# Shaping an antibody against an IS110-like transposase domain

The target is a bacterial transposase IS110-like N-terminal domain-containing protein: MTESSDYESVQVFIGVDAGKDTRHAVAVNRSGKCLFDKTLPNDETTLRLLISDLKLHGQILLVVDQPATIGA

The starting binder is an antibody Fv: VH: EVQLVESGGGLVQPGGSLRLSCAASGFAFSIFVMNWVRQAPGKGLEWVGQISYEDDGYTTHYAESVKGRFTISRDDSKNSLYLQMNSLKTEDTAVYYCARQGFVSDSLDYWGQGTTVTVSS VL: DIVMTQTPLSLSVTPGQPASISCKSSQSLVDEYGYSLLNWVLQKPGQSPQRLIYEASDRDSGVPDRFSGSGSGTDFTLKISRVEAEDVGVYYCMQNYGWPTFGQGTKLEIK

Structure prediction before any mutation:
Amino acid sequence: MTESSDYESVQVFIGVDAGKDTRHAVAVNRSGKCLFDKTLPNDETTLRLLISDLKLHGQILLVVDQPATIGA
Amino acid sequence: EVQLVESGGGLVQPGGSLRLSCAASGFAFSIFVMNWVRQAPGKGLEWVGQISYEDDGYTTHYAESVKGRFTISRDDSKNSLYLQMNSLKTEDTAVYYCARQGFVSDSLDYWGQGTTVTVSS
Amino acid sequence: DIVMTQTPLSLSVTPGQPASISCKSSQSLVDEYGYSLLNWVLQKPGQSPQRLIYEASDRDSGVPDRFSGSGSGTDFTLKISRVEAEDVGVYYCMQNYGWPTFGQGTKLEIK
Repeated sequence: MTESSDYESVQVFIGVDAGKDTRHAVAVNRSGKCLFDKTLPNDETTLRLLISDLKLHGQILLVVDQPATIGA
Repeated sequence: EVQLVESGGGLVQPGGSLRLSCAASGFAFSIFVMNWVRQAPGKGLEWVGQISYEDDGYTTHYAESVKGRFTISRDDSKNSLYLQMNSLKTEDTAVYYCARQGFVSDSLDYWGQGTTVTVSS
Repeated sequence: DIVMTQTPLSLSVTPGQPASISCKSSQSLVDEYGYSLLNWVLQKPGQSPQRLIYEASDRDSGVPDRFSGSGSGTDFTLKISRVEAEDVGVYYCMQNYGWPTFGQGTKLEIK
């Protein structure tokens, strides 16, 4: 990671593995500290509220990994 | 917007019981650790305890001053946090706040308006 | 329990002048990633507490930049560069390295 200020401005990195019935979320901060590692309800409202909440605390980078059948 | 609204405070005699509620809205309540903090009249803030979320087994922790007398619970389907207070003492007289434990810093980022408990003979 | 000690316990400040509050912990608050797990909380008259600073120096959203936190380990300072009337209240330091504990509070008044 030798790239510029884009990574320096991100406060929280979130990976979400969004399945049909449940989701798993892992969040780390700029230092790699694990902030949570949780199974979430597979509910669009819950995920939307989580993302909205995290944006209040600074810039986030969200990666969502979905099964192909959900994305179709 | 995040909102936390406490209720259930009142006047109770020493040795009595009281159950406080905290209604949460505007955030994904079910995945946050939730806390109770109290403030005796004219005094500072004192942490009471916390309850984790379902994936963590709803684990609870208490300040020594309330251990064995107070029980924290939650109902995620109702977005509600509870504090059951038993064997109340005059030193439990305080305003009781519910507070959310945020992810970014693991500290108390949002607080309710409080509900007043008075333990008096 | 981690004991948090604030000084002074009371401050009276002319508007526009700086204010400084010290907080000392009975043990280091530095986590394994180098963060000092120290917060500053303000309780304005008749209001509930609100967090101002987390991780010793990071301001919450909407907190004016005249508030700054500094320090690491056991010794922490909150500074207000120019005190305004709306800054009146009681300031608490709080650690979240262990189970939360608070300082005694510092009452800030305008004189």

The site includes a hydrophobic patch around target Phe36, Leu50 and Leu54, a strand carrying Lys38, and a polar stretch from Asn29 to Lys33. Binder residues are marked VH or VL and numbered sequentially along each chain; unmarked residues belong to the target. All structures and binding outcomes here are computed rather than measured. Each variant is made from, and compared with, the current lead, initially the starting Fv.

## CDR-L1 and the polar stretch

Problem: VL Tyr33 rests against Ser31, Gly32 and Lys33, while VH Gly26 grazes Leu49 and VH Phe32 grazes Asp53. What follows from VH G26S + VH F32W + VL Y33V?

Solution: Predicted binding is far weaker. No reliable pose emerges, so lost tyrosine packing is only one possible cause.

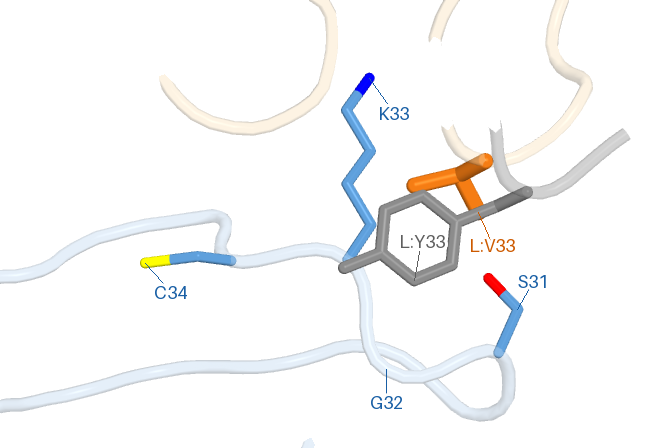
VL Y33V near Ser31, Gly32 and Lys33, with the old side chain gray, the new one orange and target residues blue. Dashes in these pictures mark polar contacts in a single prediction; the text counts only contacts that most of the models share.

Problem: VL Tyr35 packs against and hydrogen-bonds to Asn29 and Ser31. How does VL Y35W fare?

Solution: It is predicted to bind worse. Its placement is uncertain, but tryptophan lacks the hydroxyl that probably suits these polar partners.

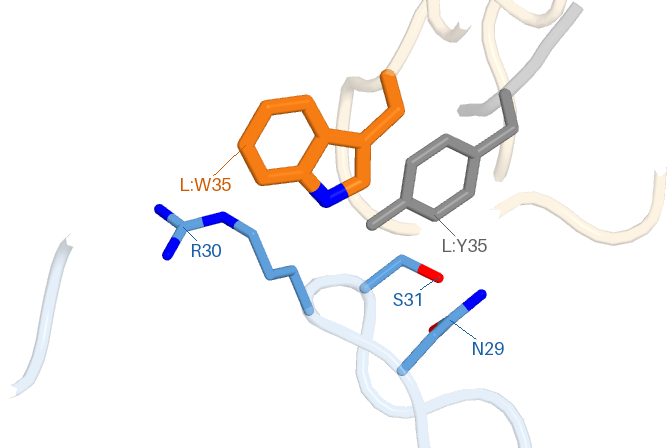
VL Y35W beside Asn29 and Ser31.

## The VH loops, the strands and the hydrophobic patch

Problem: VH Val104, in CDR-H3, contacts His57. What does VH V104Y do?

Solution: It is expected to enhance affinity, and this variant becomes the current lead. Tyrosine keeps His57 and also reaches Val12 and Leu35, probably burying more hydrophobic surface.

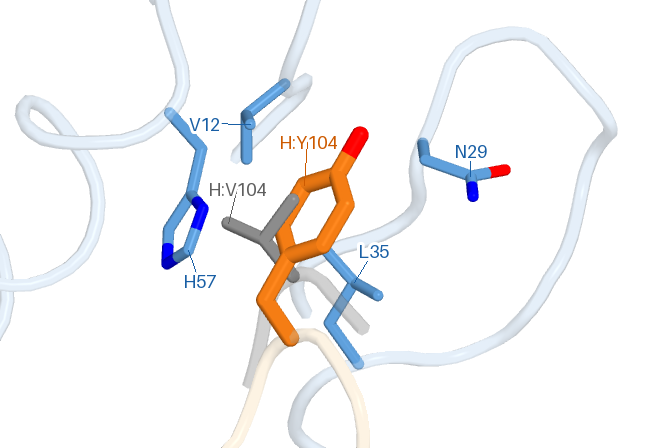
VH V104Y among Val12, Leu35 and His57.

Problem: VH Tyr53 lies against Lys38, VH Phe103 against Phe36, Leu50 and Leu54, and VL Tyr33 against Gly32 and Lys33. What happens with VH Y53R + VH F103E + VL Y33D?

Solution: The variant is predicted to bind far worse. VH Arg53 still meets Lys38, VH Glu103 keeps only Phe36, and VL Asp33 has no stable partner. Neighboring polar bonds to Thr39, Lys33 and Asn29 disappear. Repulsion from Lys38, charge on the hydrophobic patch and lost packing could all contribute.

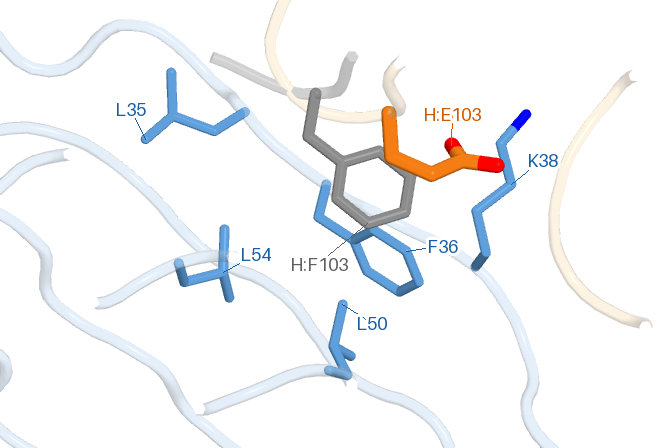
VH F103E facing Phe36, Leu50 and Leu54.

Problem: VH Asp55, in CDR-H2, packs against Thr39 and hydrogen-bonds to its backbone. How does VH D55N compare?

Solution: Predicted binding is weaker. Asparagine preserves the hydrogen bond but loses the packing. Removing a negative charge near Lys38 may also matter.

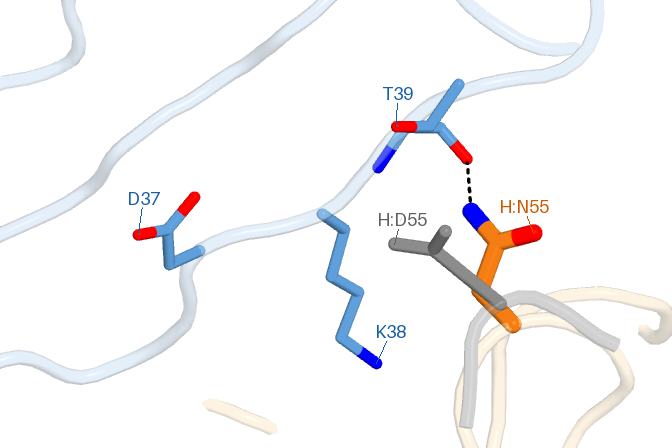
VH D55N alongside Lys38 and Thr39.

Problem: VH Tyr53 leans on Lys38. What is the effect of VH Y53D?

Solution: This is expected to be a stronger binder and becomes the current lead. VH Asp53 and VH Asp56 both form salt bridges with Lys38. VH Asp55 trades its Thr39 hydrogen bond for packing against that lysine, and VH Ile31 gains Thr46. Charge pairing likely outweighs the lost bond.

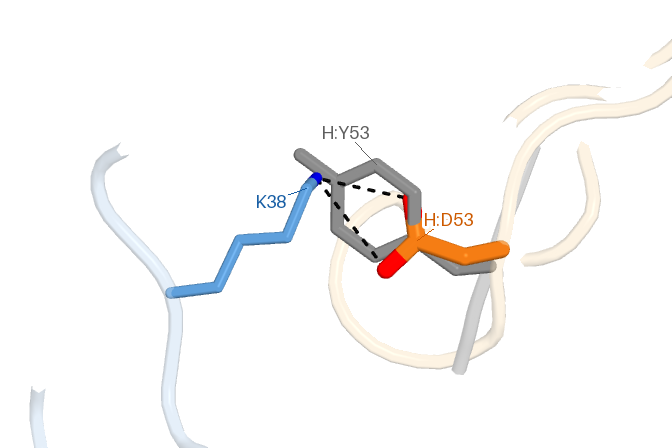
VH Y53D next to Lys38.

Problem: VH Tyr104 covers Val12, Leu35 and His57. What comes of VH Y104T?

Solution: The mutation is expected to reduce affinity. VH Thr104 retains Leu35 and His57 and adds a backbone hydrogen bond to Lys33, but misses Val12. VL Tyr54 also loses its hold on His57. The smaller side chain probably fills this area less well.

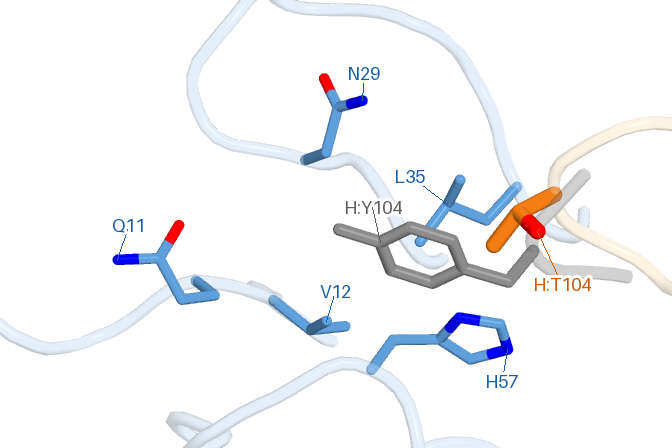
VH Y104T with Val12, Leu35 and His57.

Problem: VH Phe27, in CDR-H1, only brushes Leu49. How does VH F27W perform?

Solution: It is predicted to bind worse. Tryptophan makes the same marginal contact, so the contacts leave this result unexplained.

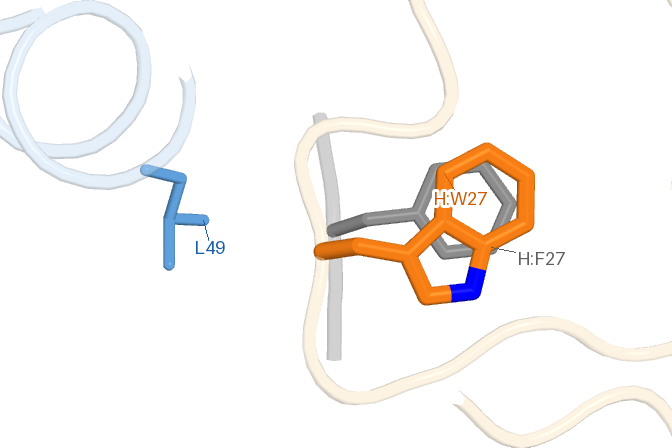
VH F27W near Leu49.

Problem: VH Asp56 pairs with Lys38, VH Phe103 sits on Phe36 and Leu50, and VL Glu55 skims Lys33. What does VH D56Y + VH F103Q + VL E55G do?

Solution: Predicted binding is much weaker. VH Tyr56 merely grazes Asp37 and Lys38, VH Gln103 keeps both hydrophobic partners, and VL Gly55 makes no lasting contact. The missing salt bridge and a polar amide on the patch are plausible causes.

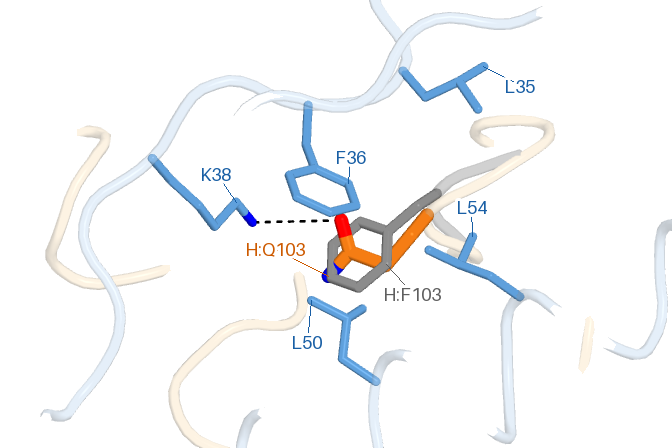
VH F103Q beside Phe36 and Leu50.

Problem: VH Phe32 brushes Asp53, VH Phe103 contacts Phe36 and Leu50, and VH Tyr104 spans Val12, Leu35 and His57. How does VH F32L + VH F103I + VH Y104V compare?

Solution: Predicted binding is about the same, so the current lead stays. VH Leu32 has no steady partner, VH Ile103 meets Phe36, Asp53 and Leu54, and VH Val104 loses Val12. Since tyrosine outperforms valine at VH 104 in isolation, the other mutations may compensate.

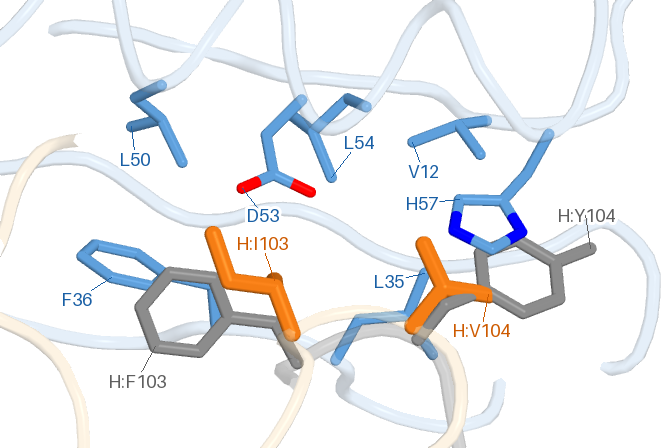
VH F103I + VH Y104V amid Val12, Leu35, Phe36, Leu54 and His57.

## Around Lys33 and Ser31

Problem: VL Asp31 forms a salt bridge with Lys33. What results from VL D31T?

Solution: The variant is expected to be a far weaker binder. Threonine finds no stable contact, and VL Tyr33 slips off Ser31 and Gly32. Although VL Glu55 picks up Lys33, the original bridge may also help position CDR-L1.

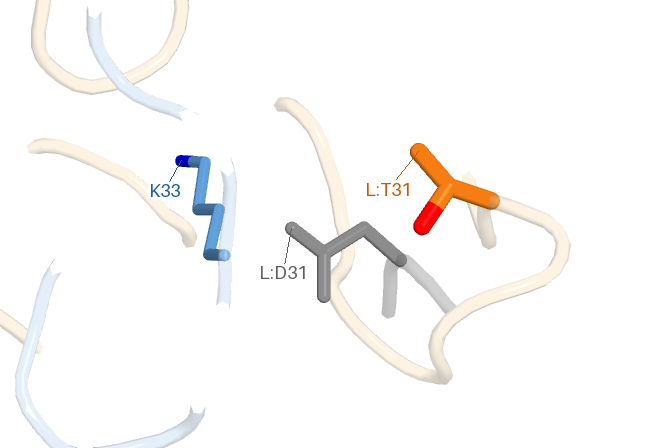
VL D31T near Lys33.

Problem: VH Asp55 touches Lys38, and VH Phe103 touches Phe36 and Leu50. VL Tyr35 hydrogen-bonds to Asn29 and Ser31 and contacts Lys33. What about VH D55Y + VH F103Y + VL Y35N?

Solution: Together they are expected to reduce affinity sharply. VH Tyr55 meets Thr39 and VH Tyr103 adds Lys38, but VL Asn35 only skims Lys33. Lost hydrogen bonds may contribute, as may VH Asp53 no longer packing against Lys38.

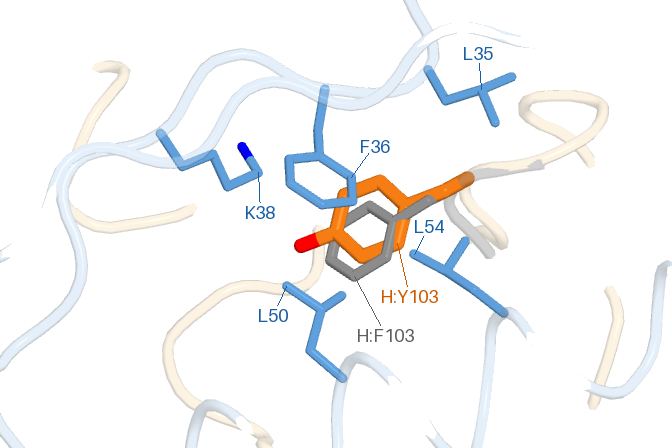
VH F103Y with Phe36, Lys38 and Leu50.

Problem: VL Tyr33 lies across Ser31, Gly32 and Lys33. How does VL Y33Q fare?

Solution: It is predicted to bind worse. Glutamine makes no lasting contact, VL Asp31 cedes its Lys33 bridge to VL Glu55, and VL Tyr35 loses its bond to Asn29. The ring seems to brace its neighbors.

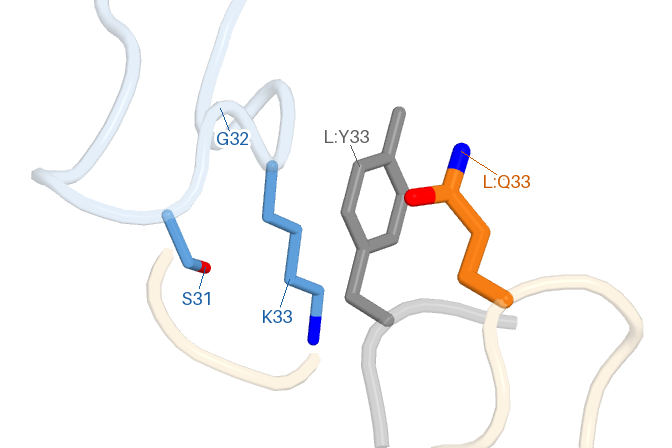
VL Y33Q beside Ser31, Gly32 and Lys33.

Problem: VL Tyr35 bonds to Asn29 and Ser31 while resting on Ser31 and Lys33. What does VL Y35E change?

Solution: Predicted binding is weaker. Glutamate settles on no partner, and VL Tyr33 loses Ser31. A negative charge near Lys33 apparently cannot replace the ring and hydroxyl.

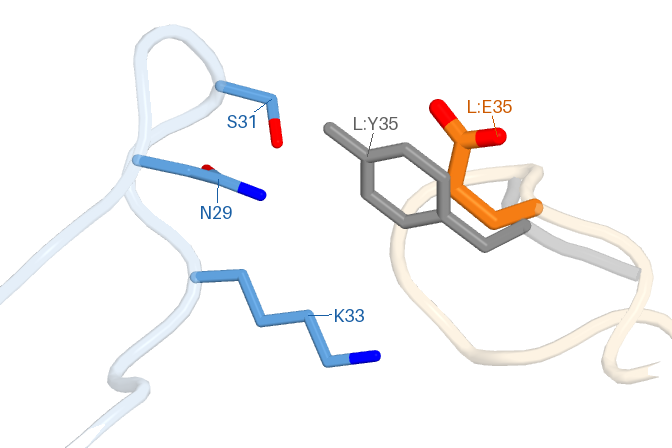
VL Y35E near Asn29, Ser31 and Lys33.

## CDR-H1, CDR-H3 and the helix

Problem: VH Ala28 contacts Thr46 and Leu49, VH Ser30 grazes Pro41, and VH Phe103 rests on Phe36 and Leu50. What follows from VH A28S + VH S30V + VH F103V?

Solution: The variant is predicted to bind better and becomes the current lead. VH Ser28 hydrogen-bonds to Thr46, and VH Val30 packs against Pro41. VH Val103 contacts Phe36, Leu50 and Leu54, and VH Tyr104 now reaches Leu54 too. The loops may fit more closely, though no single mutation can take the credit.

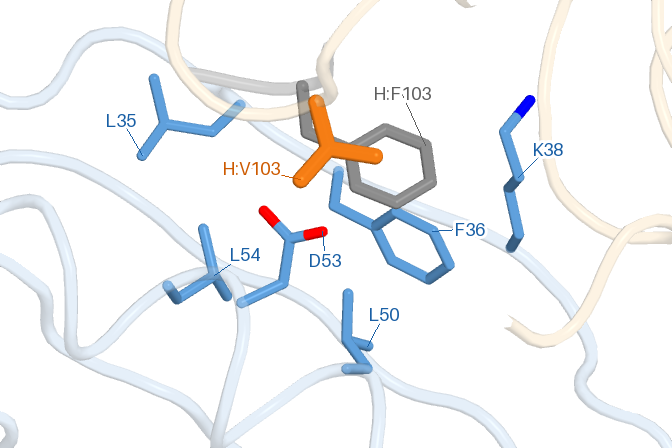
VH F103V facing Phe36, Leu50 and Leu54.

## The whole interface

The best design carries VH A28S + VH S30V + VH Y53D + VH F103V + VH V104Y and is predicted to bind far better than the start, with a confidently modelled interface.

Its sequence is: VH: EVQLVESGGGLVQPGGSLRLSCAASGFSFVIFVMNWVRQAPGKGLEWVGQISDEDDGYTTHYAESVKGRFTISRDDSKNSLYLQMNSLKTEDTAVYYCARQGVYSDSLDYWGQGTTVTVSS VL: DIVMTQTPLSLSVTPGQPASISCKSSQSLVDEYGYSLLNWVLQKPGQSPQRLIYEASDRDSGVPDRFSGSGSGTDFTLKISRVEAEDVGVYYCMQNYGWPTFGQGTKLEIK

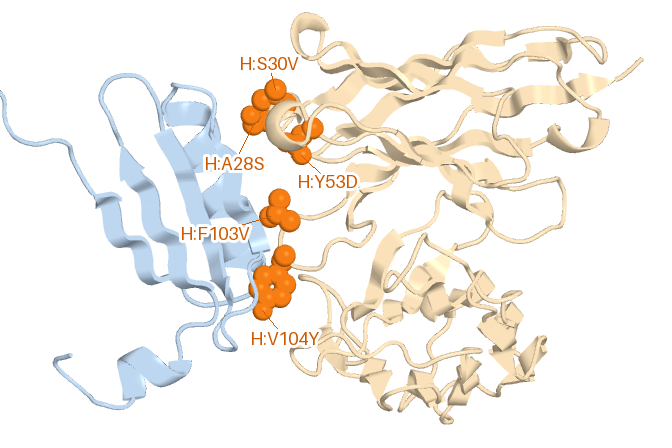
The final complex, with the target pale blue, the binder pale orange and side chains that differ from the start as orange spheres.

The predictions favor complementary charges: aspartates at VH 53, 55 and 56 around Lys38, and VL Asp31 at Lys33. VH Arg100 also pairs with target Asp53, though no variant tests it.

On the hydrophobic surface, they favor tyrosine at VH 104 and a nonpolar side chain, not necessarily aromatic, at VH 103, with VH Ile31 packing nearby. VH Ser28, VH Val30 and VH Val103 are supported only as a set. Along the polar stretch, they favor tyrosines at VL 33 and 35 for packing and hydrogen bonds.

The predictions argue against replacing those tyrosines, removing the aspartates near either lysine, or putting tryptophan at VH 27. Polar groups at VH 103 also look unfavorable, although that evidence comes entirely from combined mutations.